A phenylalanine in a loop, next to strands bearing both charged and greasy side chains, marks this site on the WYL domain of CapW, a DNA-binding transcriptional repressor from Stenotrophomonas maltophilia.

Target sequence: SRAIEADEVATLLRAIRDRVALRVRYQSMDAPEPQEWVLSPHALGFDGLRWHARAWCHARQVFRDFAIGRLDVLEHVFSAK

Starting antibody Fv: VH: EVTLKESGPALVKPTQTLTLTCTFSGFSVSTSGFRVGWIRQPPGKALEWLANIFIADYKSYNPSLKNRLTISKDTSKNQVVLTMTNMDPVDTATYYCARLLEGTTNVWGQGTMVTVSS VL: DIQMTQSPSSLSASVGDRVTITCLASEDISNFLAWYQQKPGKAPKLLIYAADNLKSGVPSRFSGSGSGTDYTLTISSLQPEDFATYYCQQSLKSRLTFGGGTKVEIK

Structure prediction before any mutation:
Amino acid sequence: SRAIEADEVATLLRAIRDRVALRVRYQSMDAPEPQEWVLSPHALGFDGLRWHARAWCHARQVFRDFAIGRLDVLEHVFSAK
Amino acid sequence: EVTLKESGPALVKPTQTLTLTCTFSGFSVSTSGFRVGWIRQPPGKALEWLANIFIADYKSYNPSLKNRLTISKDTSKNQVVLTMTNMDPVDTATYYCARLLEGTTNVWGQGTMVTVSS
Amino acid sequence: DIQMTQSPSSLSASVGDRVTITCLASEDISNFLAWYQQKPGKAPKLLIYAADNLKSGVPSRFSGSGSGTDYTLTISSLQPEDFATYYCQQSLKSRLTFGGGTKVEIK
Repeated sequence: SRAIEADEVATLLRAIRDRVALRVRYQSMDAPEPQEWVLSPHALGFDGLRWHARAWCHARQVFRDFAIGRLDVLEHVFSAK
Repeated sequence: EVTLKESGPALVKPTQTLTLTCTFSGFSVSTSGFRVGWIRQPPGKALEWLANIFIADYKSYNPSLKNRLTISKDTSKNQVVLTMTNMDPVDTATYYCARLLEGTTNVWGQGTMVTVSS
Repeated sequence: DIQMTQSPSSLSASVGDRVTITCLASEDISNFLAWYQQKPGKAPKLLIYAADNLKSGVPSRFSGSGSGTDYTLTISSLQPEDFATYYCQQSLKSRLTFGGGTKVEIK
């Protein structure tokens, strides 16, 4: 719902502001089960339907877009830069 | 101040199940960013991570031991419990629980020595 | 899983020496690396987190460096109280792994 997205958006905005990385559990459309990632979020975007986060994916060393509704934050970790 | 303390038997016979309890203060199982892990160290050997449990009840296990390990949290007692089945003399080690938040919150219990022998 | 290869396994040095310990990860761990000090009979103590951040209260003679797969702990001027075993540990994945340890002996 909109309220759930607002809480997730706030968490990601604080992570961007504070330069903290997040350990997340993410259910991609292509995976049978959620996967764990450490992400450094850089920007949020709304495409008219749902919020997305553009984040640095530390395990893959690339920026990727993550649908916020499929993302579950496990902990805040300090950013390695 | 954050503290953790391990409790459980000092001696276990082979094939038995080990149950260890981590009791902590200064944070709770419902604290934002909750994470507690278990690490063991055989005498004279390196540290070996066993398991973690997070606030969302997400768990991760050392893959070489995952069929033998179960980690859980007890909200009413503010404790974390580790069980390890089918104990063997090679599992003799000091067992630590720890809060391993990167940075300023990295706190270990004193450790408890568990000896596995007949 | 990410393997951590630590070297040397032991070393002997004199008070005042510069000591370096290296840690090699089997894949890029993006600076999610910690260094611990462990004295006999005690739990490990965190020295450095995120590869190069000194934990509060740790003497400034300790420093960390490196990136990607290669990381180094340096003690710029070894002191008698630095006799200990040192471990690196990656935290990029929650399935944590430690290096094999480096025992530092002081004369």

All structures and effects on binding here are computed, not measured. Numbering runs sequentially along each chain, with antibody residues called heavy or light. Each round is compared with the baseline, the best design so far.

Round 1. What comes of heavy E102V with light Y49F, where both original residues rest against target F78?

Prediction: The pair is predicted to be neutral, and the starting design remains the baseline. Light F49 still lies against F78, suggesting that the ring serves without its hydroxyl, while heavy V102 only grazes target V77 and F78.

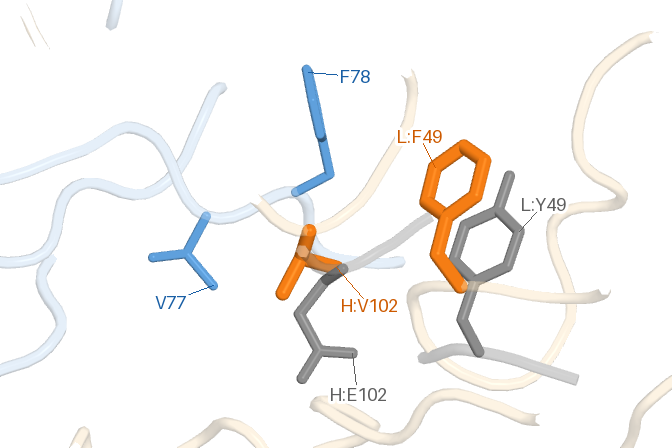
Heavy E102V and light Y49F beside target V77 and F78, with old side chains gray, new ones orange and target residues blue. In every panel, a dashed line is a polar contact in that particular model; the description keeps to bonds found in a majority of the models.

Round 2. Heavy A56, in CDR-H2, brushes target D72 and L74. What does A56N do?

Prediction: A predicted gain brings this replacement into the baseline. The asparagine hydrogen-bonds to target D72, probably helping because its amide offers the carboxylate a donor that a methyl group lacks.

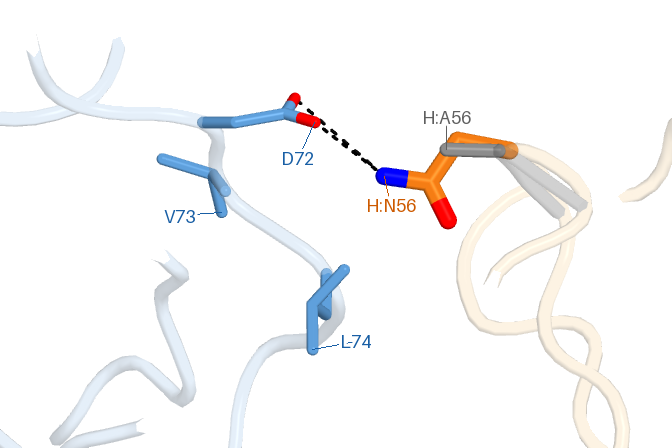
Heavy A56N with target D72, V73 and L74.

Round 3. Heavy Y58 lies against target R25 and L74 and hydrogen-bonds to E36, while heavy G103 grazes F78. How do Y58H and G103N fare together?

Prediction: They are predicted to be deleterious and are dropped. Heavy H58 hydrogen-bonds to target R25 and E36, and heavy N103 meets F78, but light S94 loses its packing against target R23 and its backbone hydrogen bond to E36. Those losses may outweigh the new contacts.

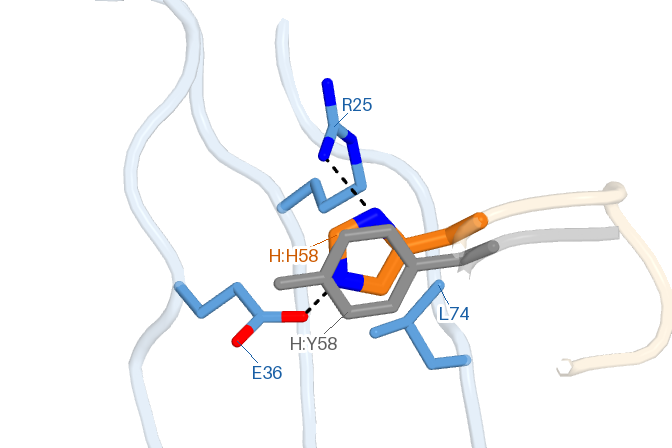
Heavy Y58H with target R25, E36 and L74.

Round 4. Heavy N56 hydrogen-bonds to target D72, and heavy G103 skims F78. What follows from N56W with G103Y?

Prediction: The predicted loss is large, and the baseline stands. No reliable bound arrangement emerges. Losing the amide or crowding the interface with large rings could be responsible.

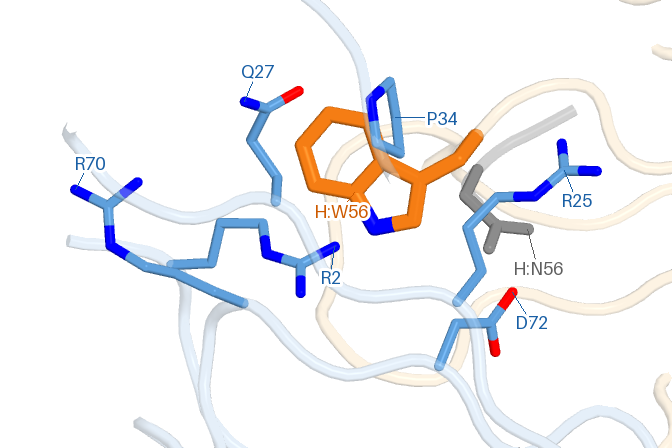
Heavy N56W, with the old binder laid onto the new pose, near target R25, R70 and D72.

Round 5. Heavy L101 lightly touches target E75, and light S30 hydrogen-bonds to target H58 and Q61. What about heavy L101E with light S30N?

Prediction: This pair is predicted to be strongly deleterious and is discarded. The model cannot place the antibody with confidence. Repulsion between the new glutamate and target E75 is plausible, as is disruption of the serine's bonds.

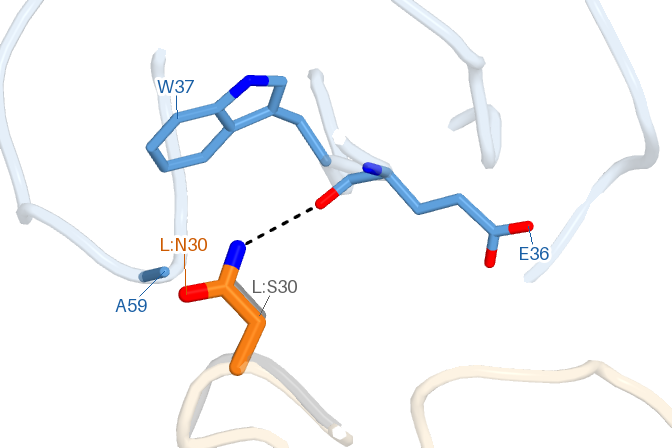
Light S30N, with the old binder laid onto the new pose, near target E36, W37 and A59.

Round 6. Neither heavy F34 nor heavy T105 touches the target consistently. What is the effect of F34L with T105R?

Prediction: Binding is predicted to be about unchanged, so neither is kept. The new residues also lack lasting contact, which probably explains the tolerance.

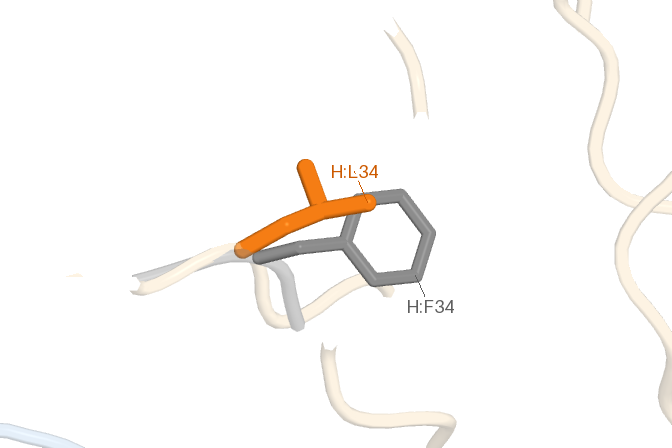
Heavy F34L, with no target residue near enough to draw.

Round 7. Light D28 sits against target Q61. How does D28T compare?

Prediction: It is predicted to be neutral, leaving the baseline as it is. Threonine keeps the contact, so the negative charge appears dispensable. Light S30 loses its hydrogen bond to target Q61 at no evident net cost.

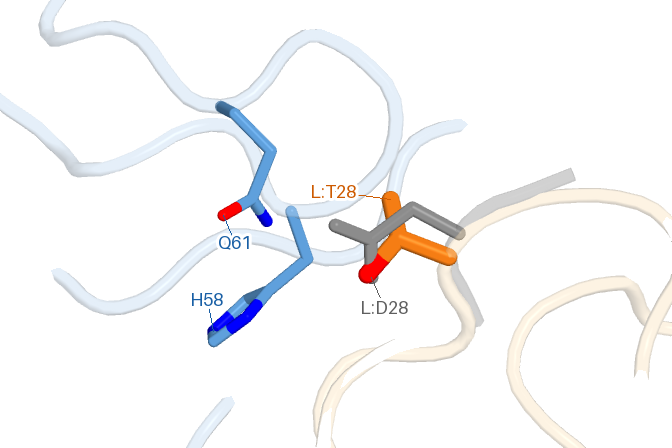
Light D28T with target H58 and Q61.

Round 8. In the current baseline, heavy E102 of CDR-H3 only skims target V77 and F78. What does E102I bring?

Prediction: A predicted loss keeps glutamate in place. Isoleucine hardly reaches target F78, so its greasy surface seems to earn little. Light S30 and L92 also lose contacts, though others form elsewhere, leaving the cause uncertain.

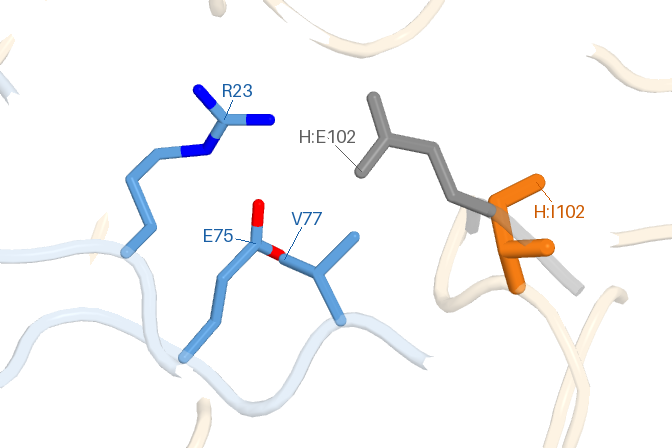
Heavy E102I with target R23, E75 and V77.

Round 9. Heavy R35 forms a salt bridge with target E75 while close to the positive target R23, and light K93 brushes R23 and E36. What happens with heavy R35Y and light K93S?

Prediction: The combination is predicted to be deleterious and is set aside. Tyrosine rests against target E75 but cannot pair with its charge, the likely cost. Heavy N56 also loses its bond to target D72, while light S93 stays peripheral.

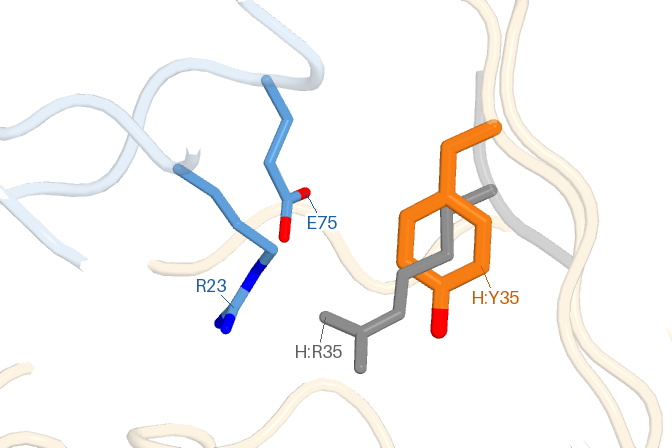
Heavy R35Y with target R23 and E75.

Round 10. How does heavy R35Y fare alone, replacing the same partner of target E75?

Prediction: Again there is a predicted loss, and arginine stays. Tyrosine holds no consistent contact, and the bond from heavy N56 to target D72 disappears again. The salt bridge appears to be worth more than any relief from repulsion by target R23.

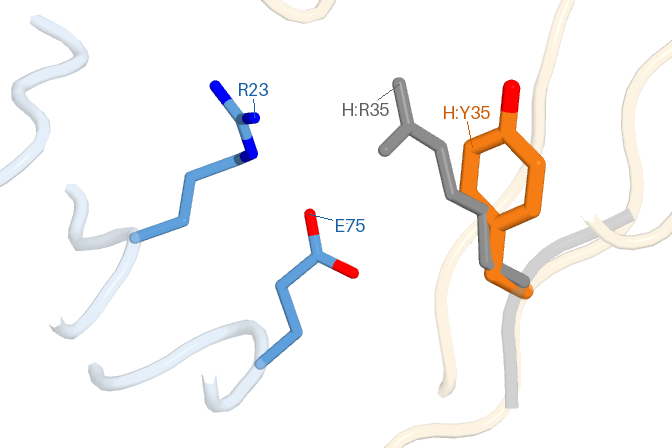
Heavy R35Y alone, beside target R23 and E75.

Round 11. Heavy I55, in CDR-H2, just reaches target L74. What does I55F do?

Prediction: It is predicted to be slightly deleterious and is not retained. The ring settles against L74 and CDR-H3 gains contacts, but light S30 and L92 lose theirs with target H58. A closer fit on one side may come at the other's expense.

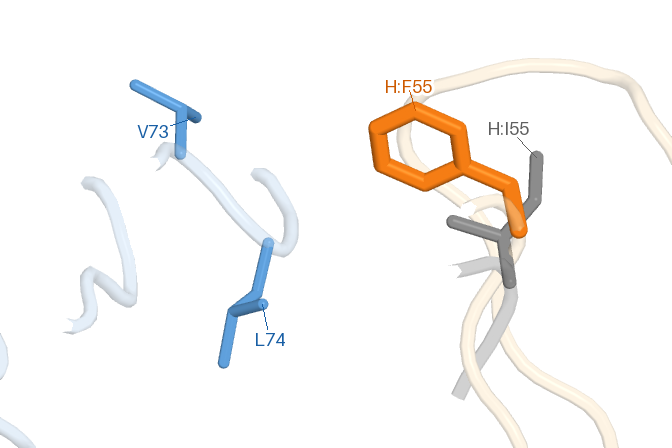
Heavy I55F with target V73 and L74.

Round 12. Heavy F54 lies against target R23, L74 and E75, while heavy Y58 contacts R25 and L74 and hydrogen-bonds to E36. What results from F54H with Y58N?

Prediction: A large predicted loss leaves the baseline unchanged. With no dependable model of the complex, new contacts cannot be read. The smaller, more polar residues probably give up the aromatic cover over target L74, though their separate effects are unknown.

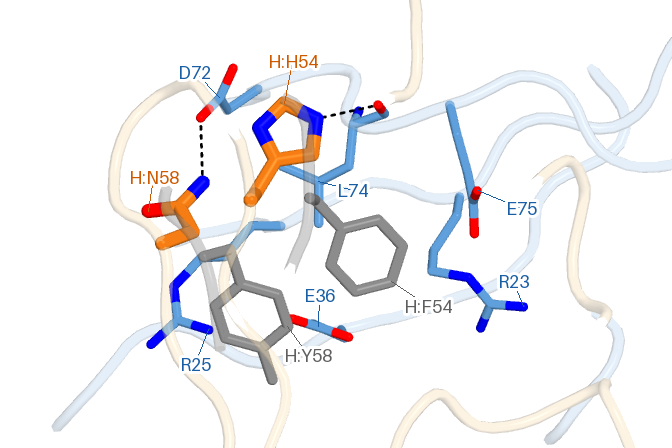
Heavy F54H and Y58N with target R23, R25, E36, L74 and E75.

Round 13. Heavy N56 hydrogen-bonds to target D72, and light F32 nestles among target V38, H58 and V77. What about heavy N56A with light F32Y?

Prediction: Together they are predicted to be deleterious, and neither is adopted. Tyrosine keeps the ring contacts and adds hydrogen bonds to the backbone of target F78 and A80, but alanine forfeits the D72 bond. Round 2 suggests that this reversal is the cost, so F32Y itself remains unjudged.

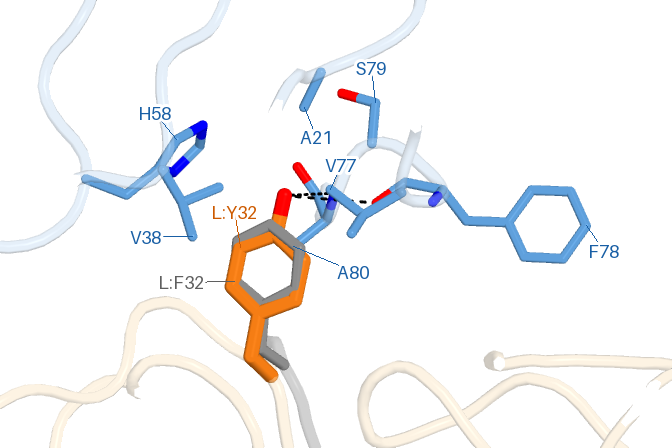
Light F32Y with target V38, H58, V77, F78 and A80.

Round 14. Heavy L101 grazes target E75, and heavy E102 grazes V77 and F78. How do L101Q and E102G perform?

Prediction: There is a slight predicted gain, and both join the baseline. Heavy G102 makes a backbone-to-backbone hydrogen bond with target F78, which heavy Q101 brushes and light F32 and A50 now press against. Glycine's flexibility may let the loop settle, although neither replacement is tested alone.

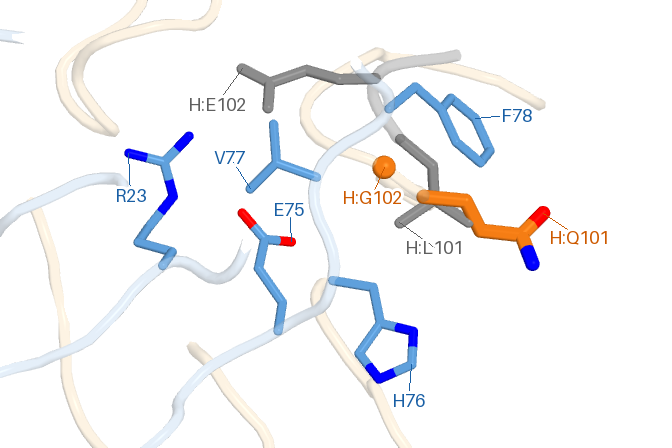
Heavy L101Q and E102G with target E75, H76, V77 and F78.

Round 15. Heavy I55 now has no consistent target contact, and light K93 skims target R23 and E36. What comes of heavy I55W with light K93S?

Prediction: The pair is predicted to be beneficial and is carried forward. Tryptophan hydrogen-bonds to the backbone of target L74, using a ring NH that the phenylalanine of round 11 lacks. Serine remains marginal, but removing a positive charge near target R23 could also help, so the credit cannot be divided.

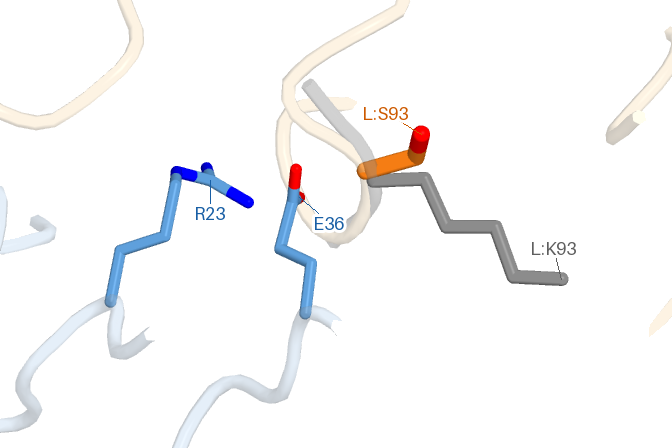
Light K93S with target R23 and E36.

The best design of the series combines heavy I55W, A56N, L101Q and E102G with light K93S, for a large predicted gain over the start and a confidently modelled interface.

Final design: VH: EVTLKESGPALVKPTQTLTLTCTFSGFSVSTSGFRVGWIRQPPGKALEWLANIFWNDYKSYNPSLKNRLTISKDTSKNQVVLTMTNMDPVDTATYYCARLQGGTTNVWGQGTMVTVSS VL: DIQMTQSPSSLSASVGDRVTITCLASEDISNFLAWYQQKPGKAPKLLIYAADNLKSGVPSRFSGSGSGTDYTLTISSLQPEDFATYYCQQSLSSRLTFGGGTKVEIK

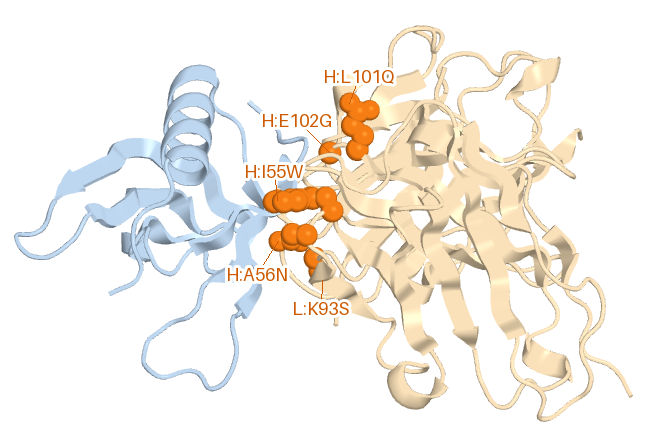
The whole final complex, with the target pale blue, the binder pale orange and side chains that differ from the start as orange spheres.

Along the target's strands, the predictions favor arginine at heavy 35 to pair with E75, and large aromatic rings at heavy 54 and 58 to cover L74 and the nearby arginines. They also favor hydrogen-bond donors in CDR-H2: tryptophan at heavy 55, tested only alongside light S93, and asparagine at heavy 56, although its bond to target D72 is not among the final contacts.

Around target F78, they slightly prefer glutamine and glycine at heavy 101 and 102, with aromatic rings at light 32 and 49 providing packing. Light S91, L92 and S94 hold target R23 and E36, largely through backbone hydrogen bonds.

The predictions argue against giving up the salt bridge, shrinking heavy 54 and 58 together, or placing isoleucine at heavy 102. Large rings at both heavy 56 and 103, and heavy E101 combined with light N30, are strongly disfavored. An added contact should always be weighed against what the rest of the interface loses.